The target is the UPF0102 protein B5F78_12015 from Bacteroidales.

Target sequence: MAEHNDLGKEGEDEAVRYLTEKGYCILHRNWRRGRNELDIIATKDGQLVFVEVKTRRNETYGHAEDAVNDRKIRTLVSLADSYIKKFELDLPARFDVITVIGEKPPFHIEHIENAFLPPIW

Starting nanobody, numbered sequentially along the chain: QVQLVESGGGLVQTGGSLRLSCAASGRTSGILAMGWFRQAPGKEREFVSSINLINEGTFYANSVKGRFTISRDNAKNTVYLQMNSLKAEDTAVYYCAAARWLDSDMSPPSSYDYWGQGTQVTVSS

In silico complex, binder last:
């Protein structure tokens, strides 16, 4: 039971190392509002980047598990809007997904930039 | 635009302390970082310290690490540089700088969009 939390934390730490190596500036991790949180918030090339981190033990898990459903998207967009307003940011924003695969180093990283767009209303 | 005003410079003896302040005014929304640079006569402007205004992360040049501390006033768009254990080689004009963009390395002067007029720090033996 406690080991699943450790894998998620290790995966998130690996995502941060990957992003830092790629030149991202990490602003916050696990930024919360109520029961929901933004996993990683960063900047790169003048953009604000919200990153959702997924962890998997191996590559045999289904690709559908990597998808971010519409309810989750609405939640992440609402949190991102709150973050932007709180810090009075004036940057274009994007949403990325990083999937970290493995139980121990070396991990495999799949990084999808612009994985979804905010709903238009 | 943004105006940056430094204060707190002066003459101090080796081993002494000074605290510099930099107040930002004008259209300060969207400033993501502030920092300090210094320039001694005949030398290029060199990085001293920076602070990320979003996450409050700090960075220091090796020559000042452990002696200087950068901080901010959350309410006032003001940053400070506490300078302890001052040495003759710290003598310089100190400039405050502000940036609307964050790079992973904020030590280049080209990372900053706004600059103050500078304040003189003189360390005498």
């Amino acid at each position: 039971m406690a080991e699943h939390n450790d894998l998620g934390k290790e995966g998130e730490d690996e995502a941060v190392r990957y992003l830092t190596e790629k030149g991202y500036c990490i602003l916050h991790r696990n930024w919360r509002r109520g029961r929901n949180e933004l996993d990683i918030i960063a900047t790169k090339d003048g953009q604000l980047v919200f990153v959702e981190v997924k962890t998997r033990r191996n590559e045999t898990y289904g690709h559908a598990e990597d998808a971010v459903n519409d309810r989750k998207i609405r939640t992440l967009v609402s949190l991102a809007d709150s973050y932007i307003k709180k810090f009075e940011l004036d940057l274009p924003a994007r949403f990325d997904v990083i999937t970290v695969i493995g139980e121990k180093p070396p991990f495999h990283i799949e990084h999808i930039e612009n994985a979804f767009l905010p709903p238009i209303w | 635009q943004v105006q940056l005003v430094e204060s707190g410079g002066g003459l101090v003896q080796t081993g002494g302390s000074l605290r510099l302040s930099c107040a930002a005014s004008g259209r300060t929304s969207g400033i993501l970082a502030m920092g300090w640079f210094r320039q001694a006569p005949g030398k290029e402007r060199e990085f001293v310290s920076s602070i990320n205004l979003i996450n409050e992360g700090t960075f220091y040049a090796n020559s000042v690490k452990g002696r200087f501390t950068i901080s901010r006033d959350n309410a006032k768009n003001t940053v400070y540089l506490q300078m302890n254990s001052l040495k003759a080689e710290d003598t310089a004009v100190y400039y405050c700088a502000a940036a609307r963009w964050l790079d992973s390395d904020m030590s280049p002067p080209s990372s900053y969009d706004y600059w103050g007029q500078g304040t003189q720090v003189t360390v005498s033996s």

Every structure here, like every gain, loss or lack of change, is a computational estimate rather than a measurement.

The first design changes the binder's isoleucine 54 to leucine and leucine 102 to isoleucine. Ile54, in CDR2, packs against the target's Leu27 and Phe87, while Leu102, in CDR3, rests on the target's Cys25. The pair is predicted to be severely damaging, and no reliable binding pose emerges. Both mutations keep size and hydrophobicity but move a branch point, so shape probably matters at one or both sites.

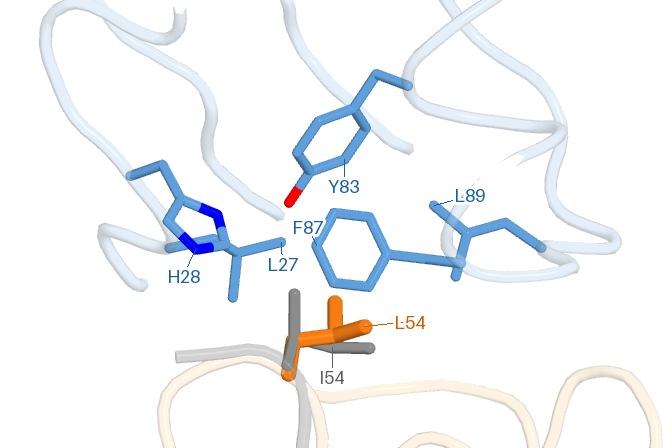
Isoleucine 54 to leucine near the target's Leu27 and Phe87, with the old side chain gray, the new one orange and target residues blue. Dashes in these pictures mark polar contacts in a single prediction; the text counts only contacts that most of the models share.

Again from the starting nanobody, the next design mutates only leucine 102 to tyrosine, replacing the side chain on Cys25. This is predicted to be very damaging, leaving the binder's placement uncertain. A rigid, hydroxyl-bearing ring may be too bulky for this spot on the target's strand.

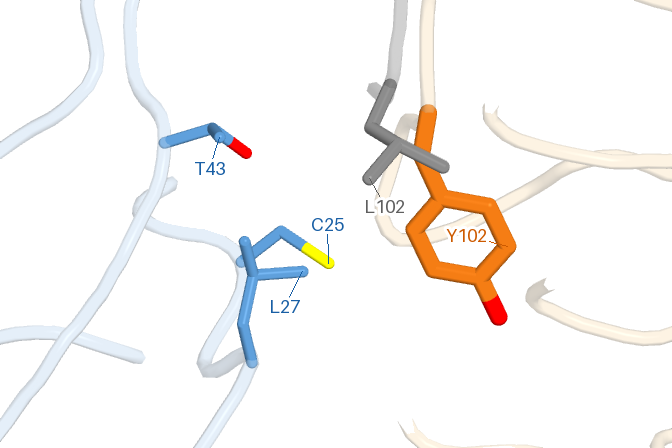
Leucine 102 to tyrosine beside the target's Cys25, Leu27 and Thr43.

Isoleucine 54 to valine shortens the side chain facing the target's Leu27 and Phe87 by one carbon. The change is predicted to be damaging. Val54 still packs on both residues, so the contacts offer no clear explanation, though it may bury less hydrophobic surface.

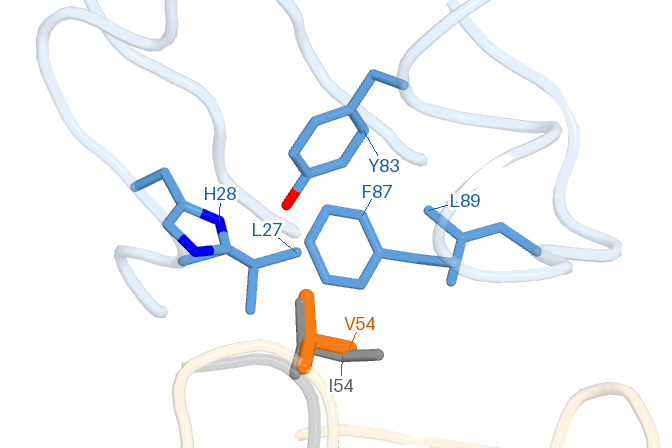
Isoleucine 54 to valine near the target's Leu27 and Phe87.

Another design combines isoleucine 54 to phenylalanine, at the same patch, with serine 104 to tyrosine, where the CDR3 serine grazes the target's Gly23. Together they are predicted to be highly damaging, and the complex cannot be modelled with confidence. Either new ring could crowd the interface.

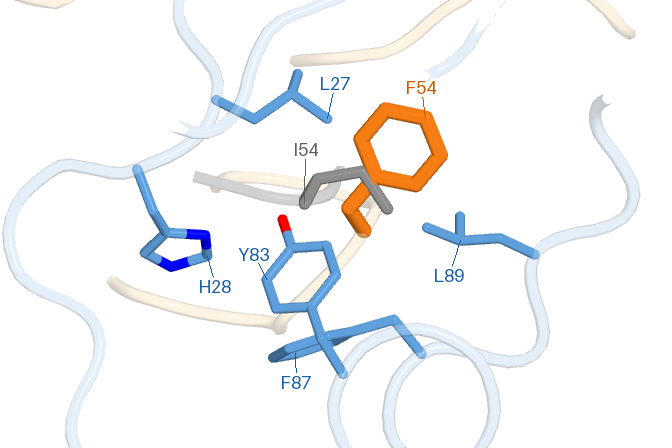
Isoleucine 54 to phenylalanine near the target's Leu27, Tyr83 and Phe87.

Isoleucine 54 to serine is then paired with leucine 102 to phenylalanine, altering the binder's contacts with Leu27 and Phe87 and with Cys25. The combination is predicted to be severely damaging, with no dependable pose. Serine offers little to a greasy patch, and phenylalanine may share tyrosine's difficulty at 102, but their effects cannot be separated.

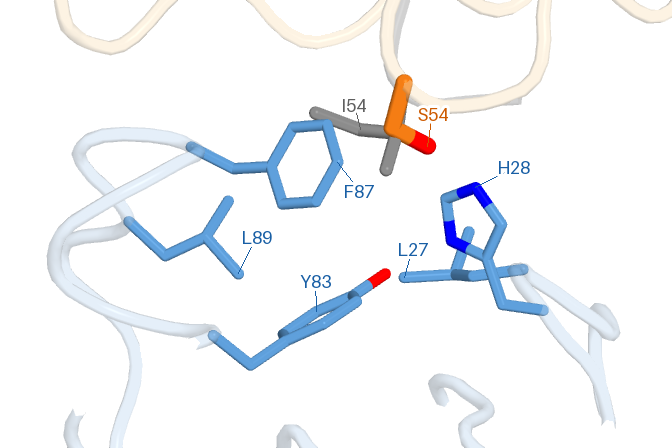
Isoleucine 54 to serine, overlaid on the earlier design's pose, near the target's Leu27 and Phe87.

The next mutations are serine 29 to aspartate in CDR1 and aspartate 103 to serine in CDR3. The original residues lightly touch the target's Glu88 and Cys25, respectively. This design is predicted to be very damaging and has no convincing pose. Asp29 would bring negative charge toward an acidic target loop, although losing Asp103 could also be responsible.

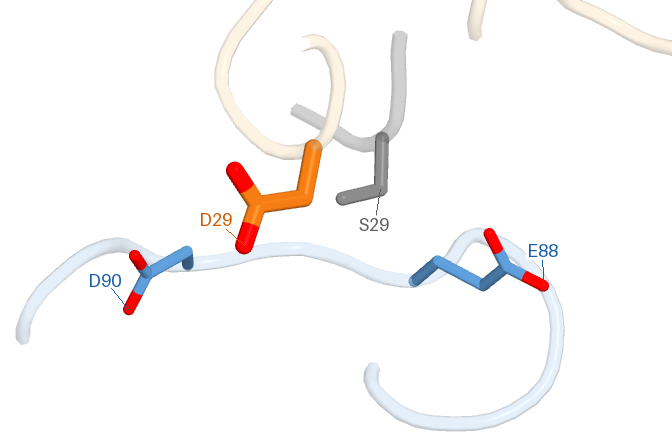
Serine 29 to aspartate near the target's Glu88 and Asp90.

Leucine 32 to isoleucine alters a CDR1 residue that brushes the target's Leu89 and Leu91. It is predicted to be damaging, and the binding arrangement becomes uncertain. So faint a contact hardly explains this; branching closer to the backbone may disturb the binder's loop.

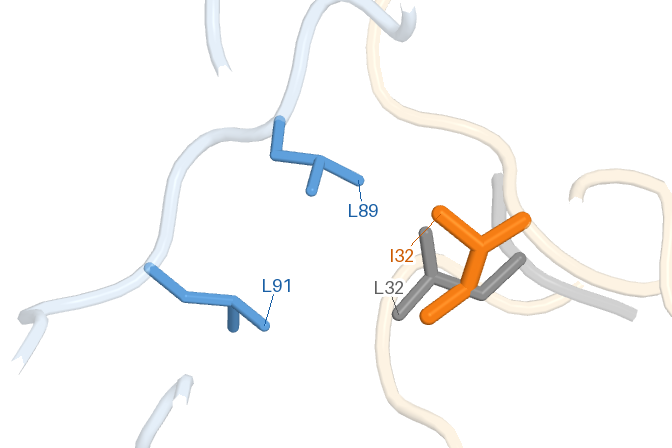
Leucine 32 to isoleucine near the target's Leu89 and Leu91.

Aspartate 103 to phenylalanine replaces a binder residue that only skims Cys25. On its own, it is predicted to be highly damaging, with no trustworthy pose. The aspartate may help shape CDR3, or a large hydrophobic ring may simply be unsuitable here.

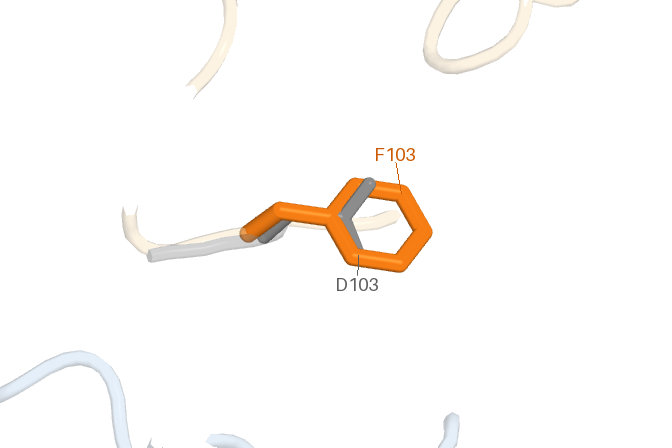
Aspartate 103 to phenylalanine, with no target residue near enough to draw.

Serine 29 to glycine removes the small side chain that grazes the target's Glu88. This is predicted to be tolerated, with essentially no change. Gly29 keeps the same faint contact, suggesting that the serine hydroxyl contributes little. The starting nanobody remains the current lead.

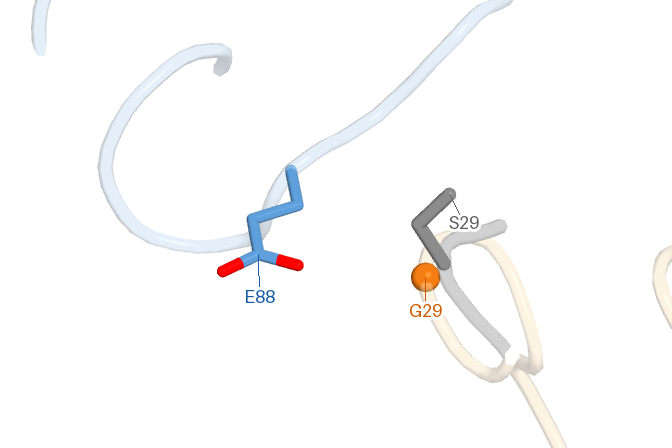
Serine 29 to glycine beside the target's Glu88.

The following design joins serine 29 to arginine, beside Glu88, with isoleucine 54 to valine, against Leu27 and Phe87. It is predicted to be advantageous and becomes the current lead, carrying both mutations forward. Arg29 now packs on Glu88, while Val54 keeps both hydrophobic partners. Since valine alone was unfavorable, arginine probably supplies the gain, its long, positively charged side chain suiting the acidic loop.

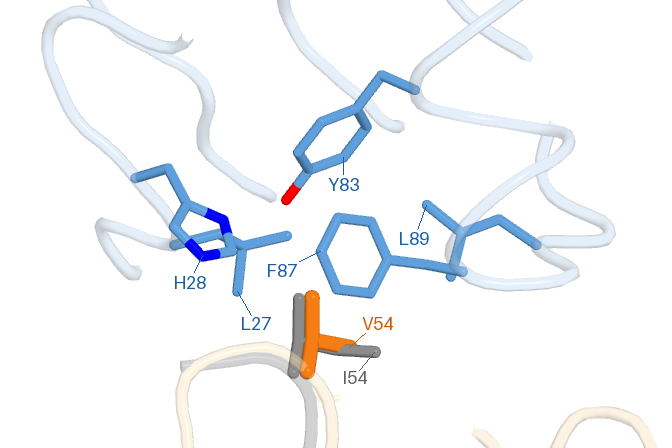
Isoleucine 54 to valine near the target's Leu27 and Phe87.

On this background, tryptophan 101 to leucine replaces a CDR3 ring that packs on the target's Gly46 and Leu91. The mutation is predicted to be advantageous and joins the current lead. Leu101 only brushes those residues, so added contact cannot be the reason. Perhaps the smaller side chain lets the rest of the binder settle more comfortably.

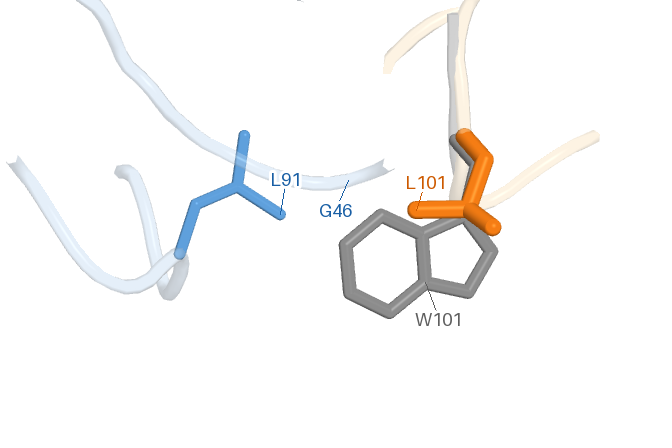
Tryptophan 101 to leucine near the target's Gly46 and Leu91.

Next come arginine 100 to tryptophan and leucine 102 to asparagine. The binder's Arg100 lightly touches Leu91, and Leu102 packs on Cys25. The two are predicted to be severely damaging. Trp100 makes no lasting contact and Asn102 merely grazes Cys25 and Thr43, although Arg29 gains packing against the target's Asp90. Losing the hydrophobic contact at 102 is a plausible cause, but the tryptophan may contribute.

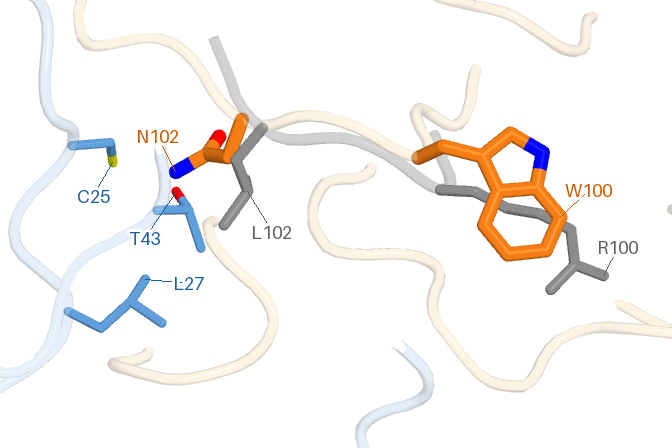
Leucine 102 to asparagine and arginine 100 to tryptophan, with the target's Cys25, Leu27 and Thr43.

Arginine 27 to isoleucine and isoleucine 31 to leucine change two CDR1 residues that have no consistent contact with the target. The pair is predicted to be advantageous, and both enter the current lead. Neither new residue makes steady contact either, but their neighbors gain hydrogen bonds: Arg29 to the backbone of the target's Leu89, and the Gly30 backbone to that of Glu88. One or both mutations probably help position CDR1 along the target's loop.

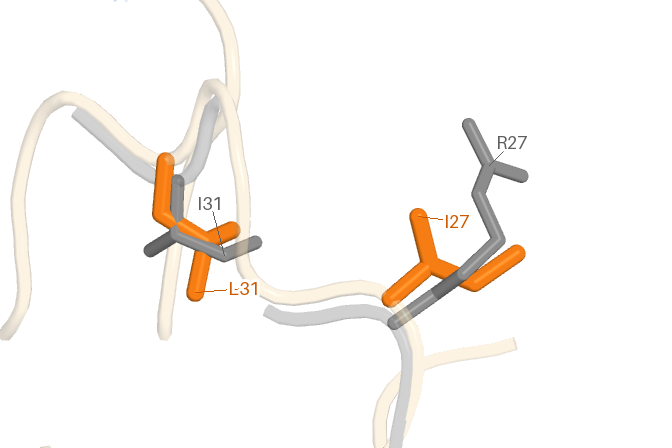
Arginine 27 to isoleucine and isoleucine 31 to leucine, with no target residue close enough to show.

In CDR2, valine 54 to isoleucine is tried with asparagine 55 to serine. Val54 packs on Leu27 and Phe87, while Asn55 packs on Leu27 and hydrogen-bonds to the backbone of the target's Ile26 and Leu27. This design is predicted to be damaging. Ile54 additionally reaches Leu89, but Ser55 keeps only the packing, and the new CDR1 hydrogen bonds vanish too. Serine is probably too short to reach the strand's backbone, though isoleucine could also shift the binder.

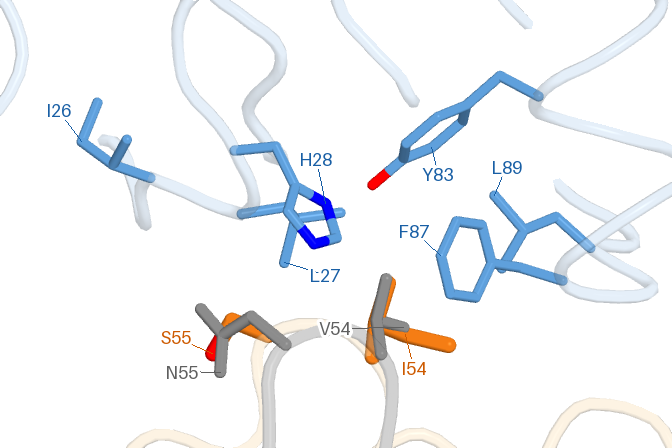
Valine 54 to isoleucine and asparagine 55 to serine near the target's Ile26, Leu27, Phe87 and Leu89.

Returning to the current lead, arginine 29 to asparagine replaces the residue that packs on Glu88 and hydrogen-bonds to the Leu89 backbone. It is predicted to be very damaging. Asn29 just brushes Glu88 and loses the hydrogen bond, suggesting that polarity is insufficient without arginine's reach or charge.

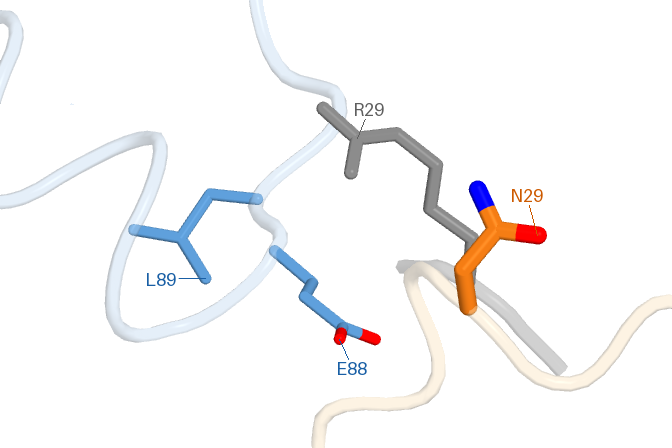
Arginine 29 to asparagine beside the target's Glu88 and Leu89.

Arginine 29 to serine puts the starting residue back at that same contact with Glu88 and Leu89. The reversal is predicted to be highly damaging. Ser29 has no persistent contact with the target, which supports the inference that arginine anchors this loop.

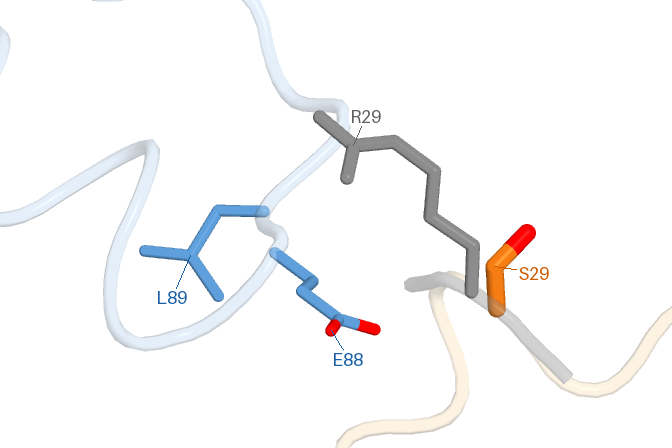
Arginine 29 to serine beside the target's Glu88 and Leu89.

Leucine 32 to lysine is combined with asparagine 52 to serine. The binder's Leu32 skims Leu89 and Leu91, and Asn52, in CDR2, skims Cys25 and Leu27. These mutations are predicted to be severely damaging, and no reliable pose is found. Lysine would put a charge beside two target leucines, while serine might remove support for CDR2; either could be the cause.

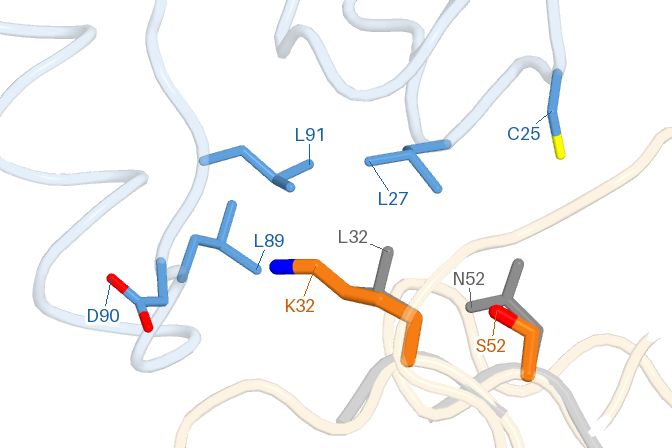
Leucine 32 to lysine and asparagine 52 to serine, overlaid on the earlier design's pose, near the target's Cys25, Leu27, Leu89 and Leu91.

Asparagine 52 to aspartate, at the light contact with Cys25 and Leu27, is paired with leucine 102 to isoleucine, on Cys25. The result is predicted to be very damaging, again without a credible pose. Burying a negative charge or moving the branch at 102 could each be costly, and neither is tested alone.

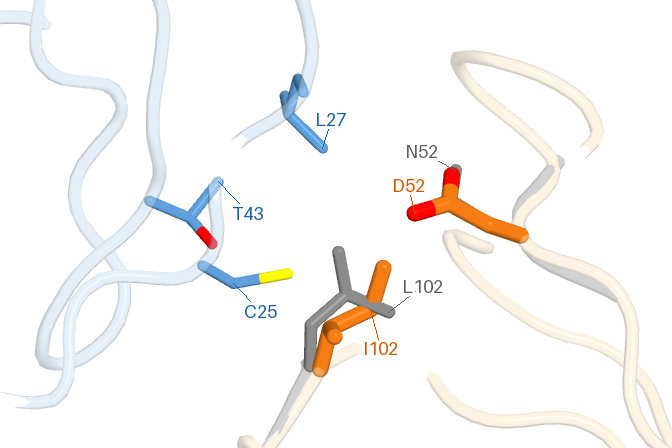
Leucine 102 to isoleucine and asparagine 52 to aspartate, overlaid on the earlier design's pose, near the target's Cys25, Leu27 and Thr43.

The best design overall carries arginine 27 to isoleucine, serine 29 to arginine, isoleucine 31 to leucine, isoleucine 54 to valine and tryptophan 101 to leucine. It is predicted to be far better than the starting nanobody, and its interface is modelled with confidence.

Its sequence is: QVQLVESGGGLVQTGGSLRLSCAASGITRGLLAMGWFRQAPGKEREFVSSINLVNEGTFYANSVKGRFTISRDNAKNTVYLQMNSLKAEDTAVYYCAAARLLDSDMSPPSSYDYWGQGTQVTVSS

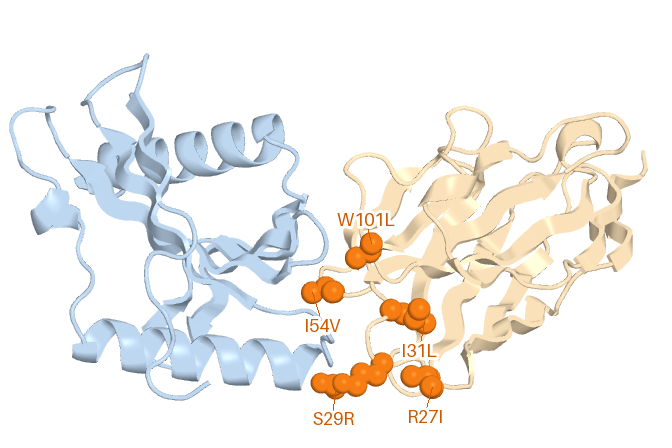
The whole final complex, with the target pale blue, the binder pale orange and side chains that differ from the start as orange spheres.

Against this target, the predictions favor a binder that holds both the strand from Cys25 to Leu27 and the loop at Glu88 and Leu89. On the loop, they favor a long, positively charged arginine at binder position 29 and a backbone hydrogen bond from Gly30, apparently helped by Ile27, Leu31 or both. Along the strand, they favor Asn55 for backbone hydrogen bonds, Leu102 against Cys25, and a compact, beta-branched valine or isoleucine at 54 against the target's Leu27 and Phe87. At 101, leucine is preferred to tryptophan despite touching less.

The predictions argue against short side chains at 29, tyrosine at 102, phenylalanine at 103 and isoleucine at 32. Aromatic or polar residues at 54, other replacements at 102, new charges at 29, 32 or 52 other than Arg29, and serine at 55 also look risky, although these appear only alongside other mutations.